# Mutational analysis of a minibinder against a Planctomycetes tail protein

The target was the tail protein of Planctomycetes bacterium RBG_16_43_13, or possibly one domain of it.

Target sequence: MAAGAWVFTYNALTKMLQAGFNFDSDTFKTALLLSTSNITTASTTYAGLSNEHANANGYTTGGIAVDLGVSGATGTKKVDVASDPVWTASGGSIVARWAVIYEVGGDVVCYCLLDSTPGDVTTTAGNTLTVATHASGVFTLA

Starting binder sequence: SKKLEKAKAAAKKQMEDNKKWQEEQQKKAGGNTVFVPVGPNASALLDLLADGDKEDIDELNRMYAAA

Predicted structure:
Amino acid sequence: MAAGAWVFTYNALTKMLQAGFNFDSDTFKTALLLSTSNITTASTTYAGLSNEHANANGYTTGGIAVDLGVSGATGTKKVDVASDPVWTASGGSIVARWAVIYEVGGDVVCYCLLDSTPGDVTTTAGNTLTVATHASGVFTLA
Amino acid sequence: SKKLEKAKAAAKKQMEDNKKWQEEQQKKAGGNTVFVPVGPNASALLDLLADGDKEDIDELNRMYAAA
Repeated sequence: MAAGAWVFTYNALTKMLQAGFNFDSDTFKTALLLSTSNITTASTTYAGLSNEHANANGYTTGGIAVDLGVSGATGTKKVDVASDPVWTASGGSIVARWAVIYEVGGDVVCYCLLDSTPGDVTTTAGNTLTVATHASGVFTLA
Repeated sequence: SKKLEKAKAAAKKQMEDNKKWQEEQQKKAGGNTVFVPVGPNASALLDLLADGDKEDIDELNRMYAAA
């Protein structure tokens, strides 16, 4: 399976210009969304998202904390994840279409298709789902 | 527009590099690991946003989402 790249909401782009996110110090999480979610580039708040994966099967509502950080050379910066989120499915399968990075208590930053065919990704009980980040991070600013 | 065409050329190259990276990682992976490619250069998107070119942002986002 081949994930799509991270894409930004319009609101997230606006907030970058308004100092609305501090990627170094604000608290962020990665959550999993079902195929029926309302997530689009027009999404704003995490709270407004529908059809996040249920609090079951090894997934906890809200997802997993991702420690974002800013690094890179002068003139070419990136926002990266210190530790990739990993879910261990138990008691049933974790089935998801989207991953979303958001600020806790706030707004969506970006999201991606877990399988850009597209399709759902199923992780059966006893197995793990890892959302692995590219060495260049979530995105760059150059 | 010139800005959009420049951004699309950069996106196309980035998507080619991302695809090679994903293929290399998938050869190594034995588990259910989803390798998410790096997203766009934010400068390119912010330039389009500043011009009010929502349709251009949508076009660029579709390229990255399909990666």

None of these binders was made or assayed, and all structures and effects on binding are predictions.

## Ser43Gly/Ala66Phe

Ser43Gly/Ala66Phe left predicted affinity about level with the starting design, which was retained. In the binder's second helix, Gly43 gave up the serine's hydrogen bond to the backbone of target Ala142, and binder Asn41 lost its own. Phe66, in the third helix, reached target Leu113, perhaps offsetting these losses.

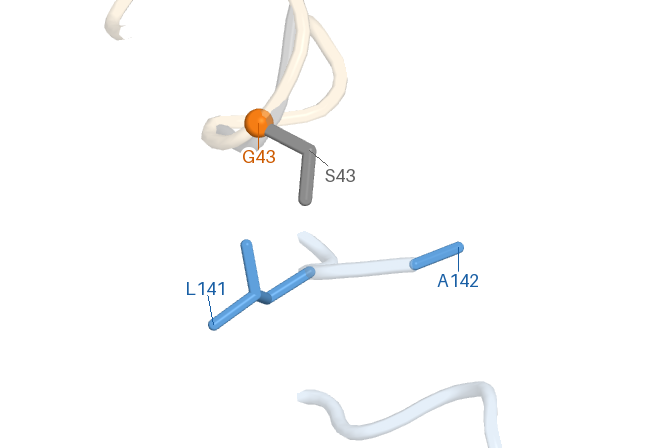
Ser43Gly beside target Leu141 and Ala142, with the old side chain gray, the new one orange and target residues blue. In every panel, a dashed line is a polar contact in that particular model; the description keeps to bonds found in a majority of the models.

## Gln22Trp/Ala42Val/Asp58Ser

With Gln22Trp/Ala42Val/Asp58Ser, predicted affinity fell. The variant could not be placed reliably on the target, so only the old contacts offer clues. Binder Gln22 and Asp58 had hydrogen-bonded to the target's Ala3 backbone and Tyr10, respectively, while Ala42 had rested against target Phe139. Any of the replacements could have been responsible.

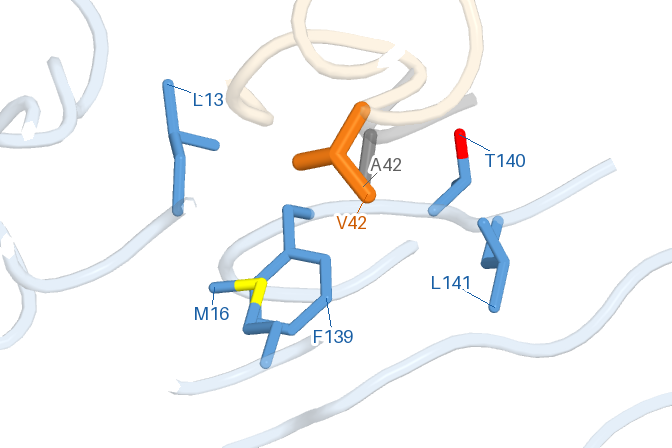
Ala42Val with target Leu13, Met16 and Phe139.

## Pro37Gly/Ser43Ile

Pro37Gly/Ser43Ile made little difference to predicted affinity and was not kept. In the loop after the binder's strand, Gly37 traded proline's packing on target Ala3, Gly4 and Ala5 for backbone hydrogen bonds with target Gly4 and Trp6. Ile43 exchanged a hydrogen bond for packing against target Leu141 and Ala142. The serine's bond again appeared dispensable.

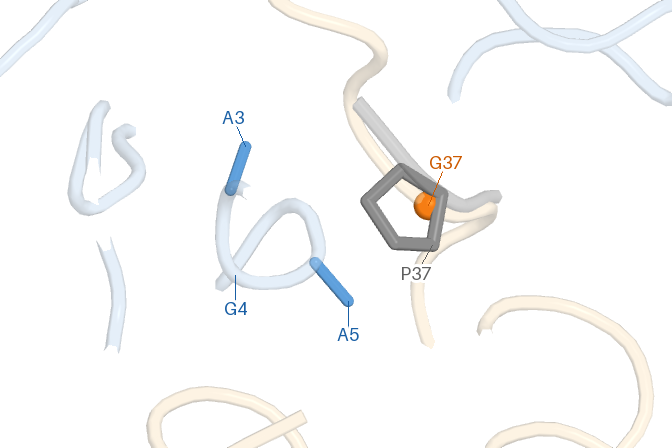
Pro37Gly alongside target Ala3, Gly4 and Ala5.

## Val36Gln/Asn61Asp/Ala65Leu

Val36Gln/Asn61Asp/Ala65Leu was expected to hurt binding, and no dependable complex emerged. Val36, on the binder's strand, had packed against target Ala5, Trp6 and Cys112, a largely nonpolar site where an amide may be costly to bury. The third-helix mutations, which added charge near target Thr41 and bulk near target Val7, could also have contributed.

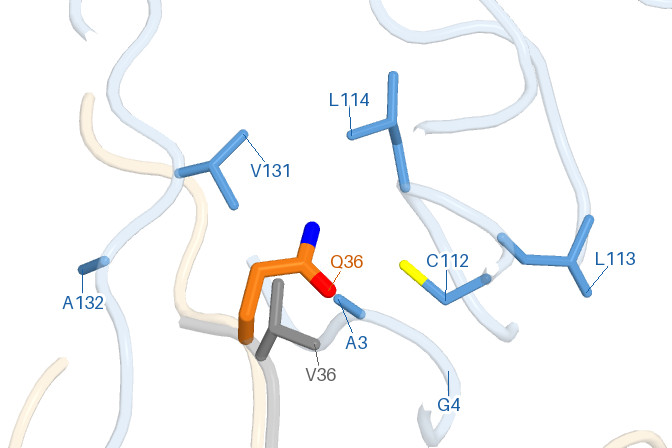
Val36Gln among target Cys112, Leu114 and Val131.

## Val36Gly/Lys54Trp/Tyr64Met

Predicted affinity fell with Val36Gly/Lys54Trp/Tyr64Met, whose binding mode was uncertain. Glycine would remove the valine's packing and loosen the binder's strand. However, binder Lys54 and Tyr64 had contacted target Tyr10 and Ala5, respectively, so the loss could not be assigned to position 36 alone.

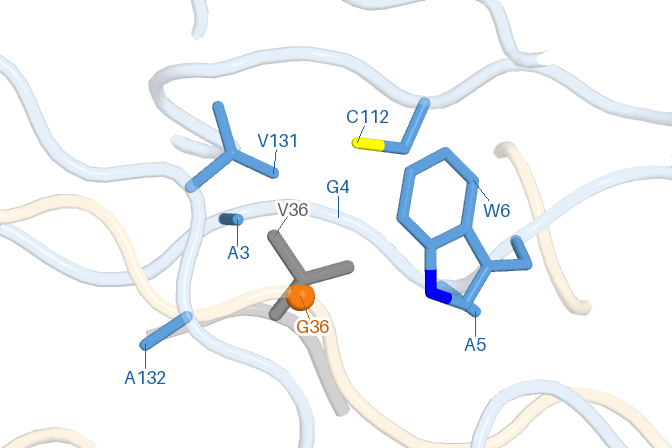
Val36Gly near target Ala5, Trp6 and Cys112.

## Phe35Leu/Pro37Tyr/Leu49His

Phe35Leu/Pro37Tyr/Leu49His lowered predicted affinity and yielded no trustworthy arrangement of the chains. Binder Phe35 had touched target Ala132, Pro37 had lain along the target's N-terminal segment, and Leu49 had met target Leu13. A bulky tyrosine in the loop or a polar histidine against the target's helix might have been disruptive, but neither was tested alone.

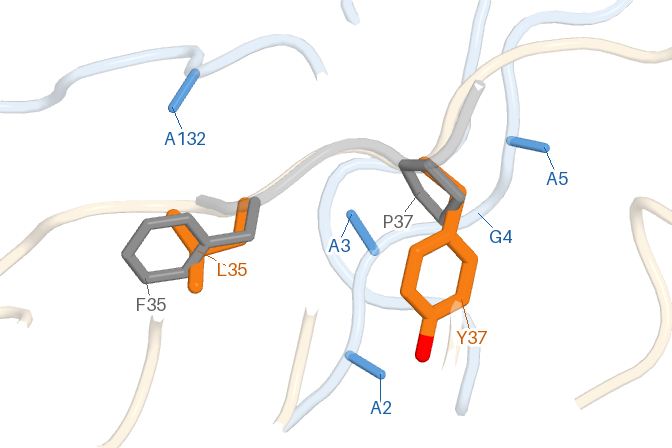
Pro37Tyr and Phe35Leu with target Ala3, Gly4, Ala5 and Ala132.

## Ala42Ser/Asp58Met

For Ala42Ser/Asp58Met, predicted affinity fell, and the binder's position was unresolved. Serine would bring a hydroxyl into the nonpolar surroundings of target Phe139, while methionine could not reproduce the aspartate's hydrogen bond to target Tyr10. Either could explain the result.

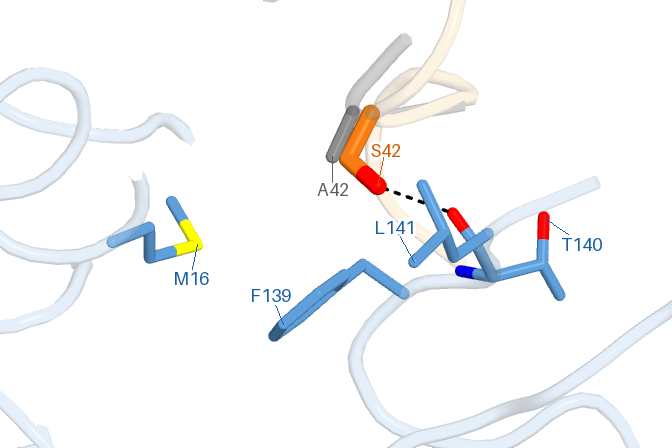
Ala42Ser beside target Met16, Phe139 and Leu141.

## Leu49Ile/Ala65Trp

Leu49Ile/Ala65Trp was expected neither to help nor to hurt appreciably. Ile49 kept contact with target Leu13 and added target Tyr10, and Trp65 lay against target Val7 and Tyr111, where alanine had only grazed the surface. The loss of binder Tyr64's backbone hydrogen bond to target Ala5 may have cancelled these gains. The starting design remained the best so far.

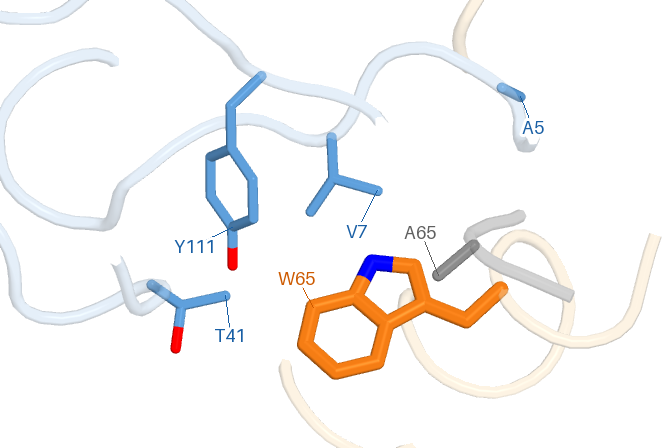
Ala65Trp with target Val7, Thr41 and Tyr111.

## Ala42Arg/Ala67Ile

Ala42Arg/Ala67Ile reduced predicted affinity, leaving no reliable complex to inspect. The binder's terminal Ala67 had made only glancing contact, whereas Ala42 had sat against target Phe139. A charge at that hydrophobic site was the likelier problem, although the mutations were not separated.

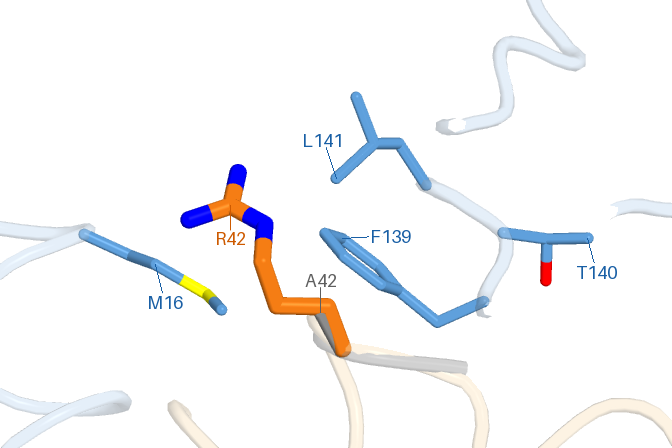
Ala42Arg near target Met16, Phe139 and Leu141.

## Val38Leu/Leu49Tyr/Asn61Gln

With Val38Leu/Leu49Tyr/Asn61Gln, predicted affinity rose sharply, and the variant became the best design so far. Tyr49 preserved the leucine's contact with target Leu13, extended it to target Tyr10 and Thr14, and hydrogen-bonded to Thr14 and the Tyr10 backbone. A ring tipped with a hydroxyl plausibly suited this partly polar helical surface.

The longer Gln61 left target Thr41 to pack on target Val7 and hydrogen-bond to the backbone of target Phe8. Leu38 stayed against target His134 and Ser136 but lost Phe139, while binder Val36 gained a backbone bond with target His134. The new hydrogen bonds offered an explanation, but no single mutation could be credited.

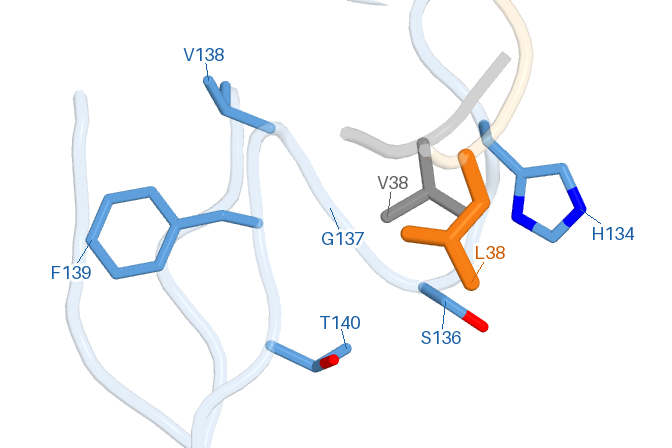
Val38Leu beside target His134, Ser136 and Phe139.

## Leu46Phe/Lys54Ser/Gln61Glu

Predicted affinity fell steeply when Leu46Phe/Lys54Ser/Gln61Glu was added to the best design so far. Phe46 reached beyond target Leu13 and Leu17 to Met16 and Leu141, Ser54 still touched target Tyr10, and Glu61 retained the bond to the target's Phe8 backbone. These contacts did not explain the fall. Possible causes included a charge beside nonpolar target Val7 and Phe8, and the binder strand's loss of hydrogen bonds to target Thr123 and His134.

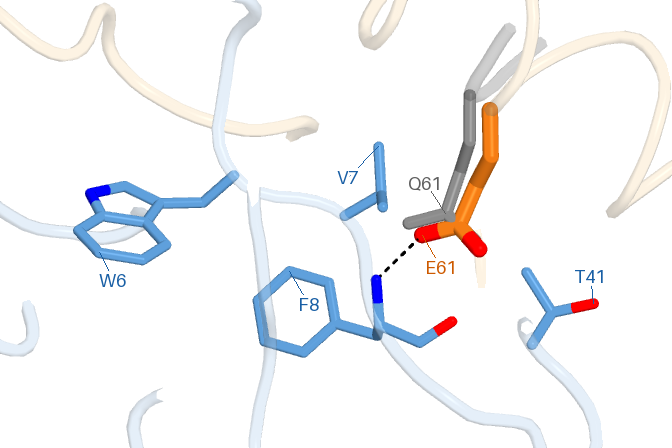
Gln61Glu with target Trp6, Val7 and Phe8.

## Tyr64His/Ala65Phe

Tyr64His/Ala65Phe was expected to hurt binding considerably. His64 kept the backbone bond with target Ala5, and Phe65 gained packing on target Val7, Trp98, Tyr111 and Leu113. Elsewhere, binder Asn41 lost target Ala142 and binder Ala42 lost target Leu141. Since tryptophan had been tolerated at position 65 in the starting background, bulk alone was an unconvincing explanation.

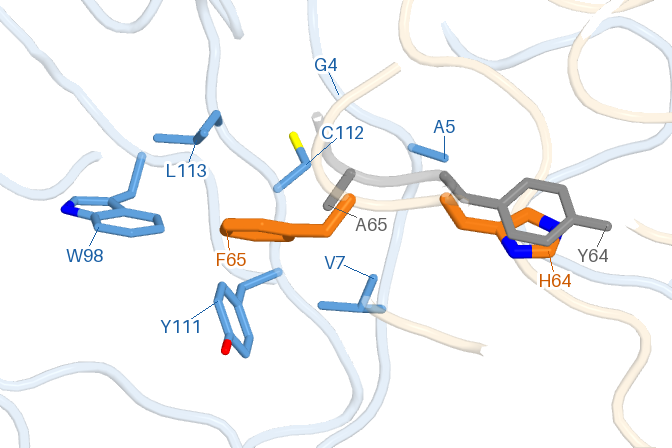
Ala65Phe and Tyr64His near target Ala5, Val7, Trp98 and Tyr111.

## Thr33Ala/Val34Gln/Val36Phe

Thr33Ala/Val34Gln/Val36Phe caused a large fall in predicted affinity. Along the binder's strand, Ala33 largely withdrew from target Thr130, Gln34 exchanged target Ala3 and Leu114 for Met1 and Leu129, and Phe36 extended to target Ala99, Leu114 and Val131. Binder Asn32 lost hydrogen bonds to target Thr123 and Thr130. A polar residue and a large ring in place of compact valines may have strained the pairing of binder and target strands.

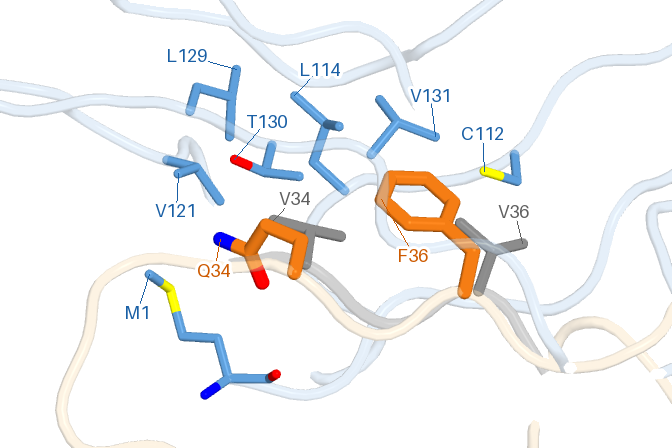
Val36Phe and Val34Gln among target Met1, Cys112, Leu114 and Leu129.

## Phe35Arg/Leu38Pro

Predicted affinity dropped markedly with Phe35Arg/Leu38Pro. Arg35 only brushed target Ala132, on which phenylalanine had packed, and Pro38 kept target His134 but lost Ser136. Binder Val36 also lost its backbone bond with target His134. Proline's rigid backbone may have distorted the end of the strand, although the arginine could share responsibility.

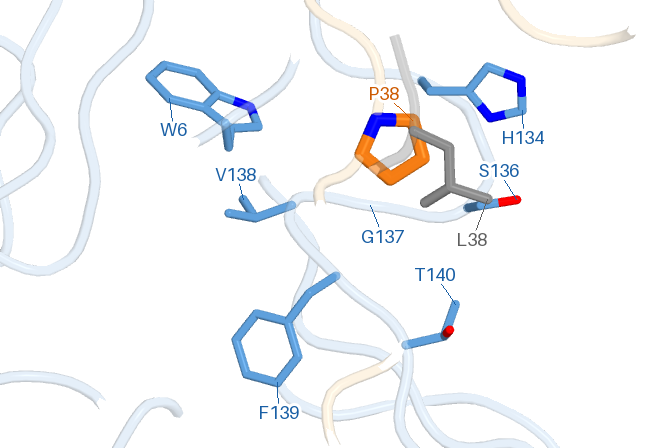
Leu38Pro with target His134, Ser136 and Phe139.

## Phe35Leu/Ala42Met

Phe35Leu/Ala42Met raised predicted affinity and was carried forward as the best design so far. Met42 kept the alanine's contact with target Phe139 and its backbone bond with target Thr140, and gave up target Leu141 while reaching Phe8, Leu13 and Met16. A flexible, unbranched, nonpolar side chain may fit this pocket in a way that valine, serine and arginine could not.

Leu35 no longer packed on target Ala132, but its backbone hydrogen-bonded to target Met1 and Ala3, and binder Thr33 also paired with Met1. Phe35Leu had earlier appeared in a weaker variant, so its effect may depend on context, and its share of this gain was unknown.

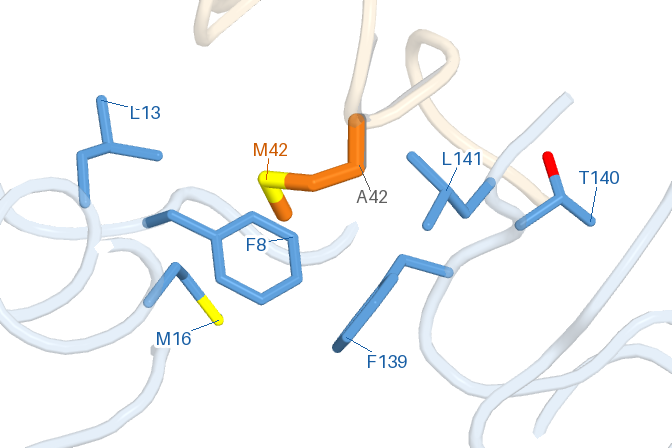
Ala42Met among target Phe8, Leu13, Met16 and Phe139.

## Leu35Met/Leu38Met

Adding Leu35Met/Leu38Met was expected to hurt binding. Met35 retained the backbone bonds and additionally packed on target Met1, while Met38 touched target His134, Ser136 and Thr140, as leucine had. The contacts gave no clear reason for the decline, though ordering more flexible side chains may have carried a cost.

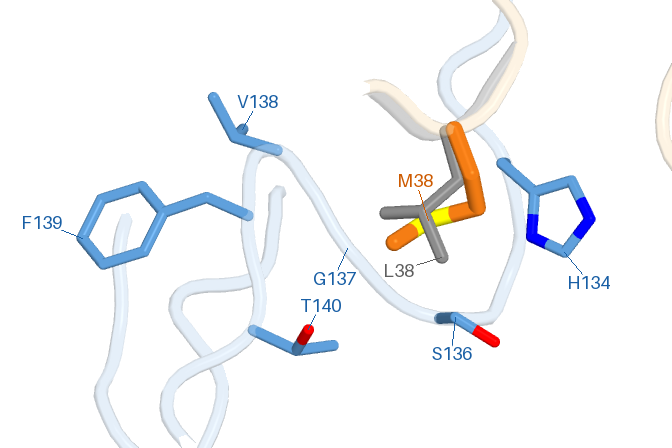
Leu38Met beside target His134, Ser136 and Thr140.

## Pro37Ala/Met42Phe/Tyr49Thr

With Pro37Ala/Met42Phe/Tyr49Thr, predicted affinity fell substantially. Ala37 exchanged some of proline's packing for a backbone bond with target Gly4, and Phe42 kept the methionine's partners while adding target Leu141. The short Thr49 touched only target Leu13, forfeiting the hydrogen bonds to target Tyr10 and Thr14. This was the most evident loss, although crowding by Phe42 could not be excluded.

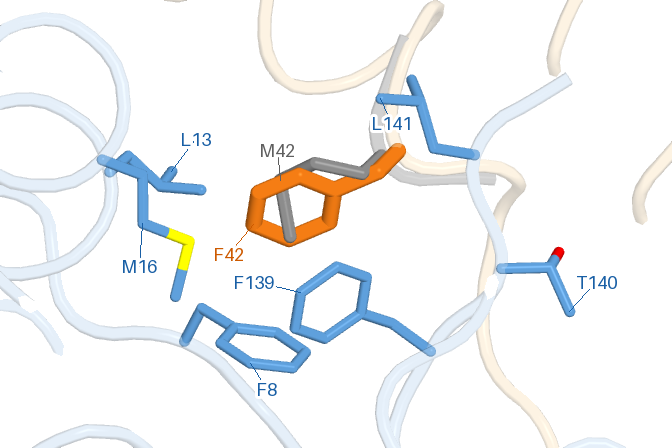
Met42Phe with target Phe8, Leu13, Met16, Phe139 and Leu141.

## Gly31Ser/Thr33Val

Gly31Ser/Thr33Val left predicted affinity essentially unchanged and was not adopted. Ser31, in the loop before the binder's strand, made no lasting contact, where glycine had merely skimmed target Thr128. Val33, similar in shape to threonine, kept the backbone bond with target Met1 and packed on target Thr130, suggesting that the hydroxyl was unnecessary.

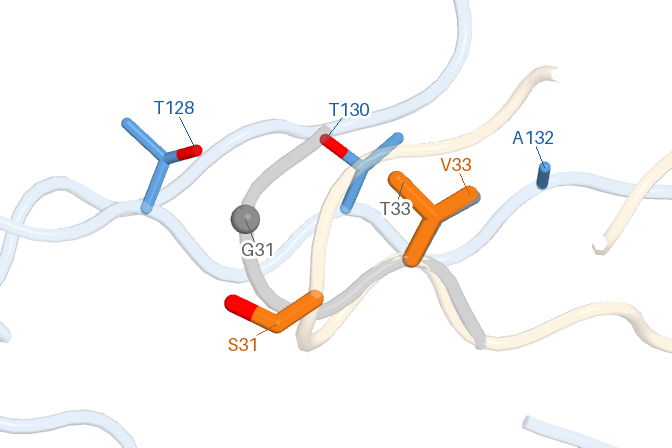
Thr33Val and Gly31Ser near target Thr128, Thr130 and Ala132.

## The final design and the target's preferences

The best design overall carried Phe35Leu/Val38Leu/Ala42Met/Leu49Tyr/Asn61Gln. Its interface was modelled with confidence, and its predicted affinity was far above that of the starting design.

Final binder sequence: SKKLEKAKAAAKKQMEDNKKWQEEQQKKAGGNTVLVPLGPNMSALLDLYADGDKEDIDELQRMYAAA

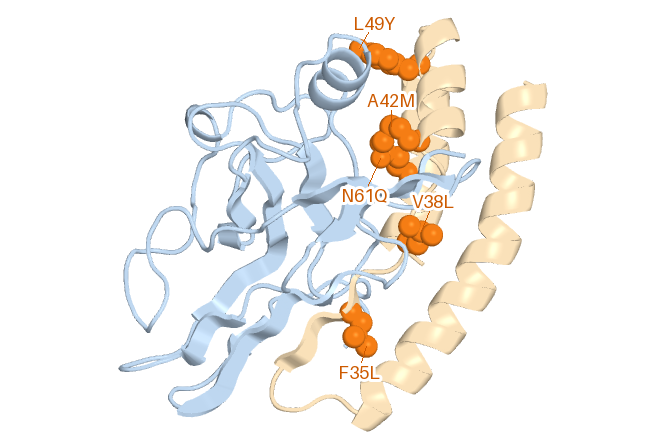
The final complex, with the target pale blue, the binder pale orange and side chains that differ from the start as orange spheres.

The predictions favored a binder strand, residues 32 to 36, whose backbone paired with the target's Thr128 to His134 stretch and its N-terminal segment. Compact, nonpolar valines at binder positions 34 and 36 suited the surface around target Trp6, Cys112 and Leu114, with leucines preferred at 35 and 38.

In the second helix, they favored a flexible hydrophobic residue, Met42, for the pocket formed by target Phe8, Leu13, Met16 and Phe139, supported by binder Leu45 and Leu46. Binder Tyr49 supplied both a ring and a hydroxyl against target Tyr10 and Thr14. In the third helix, the favored residues were Asp58, bonded to target Tyr10, and a neutral Gln61 long enough to reach the target's Phe8 backbone. Binder positions 31, 33, 43 and 66 appeared more permissive.

Because every variant combined mutations, the warnings were tentative. The predictions argued against replacing the strand valines, placing proline at 38, putting polar or charged residues at 42, shortening Tyr49 to threonine, or introducing an acid at 61. Extra aromatic bulk at 36, 42, 46 or 65 added contacts, but none of those variants raised predicted affinity.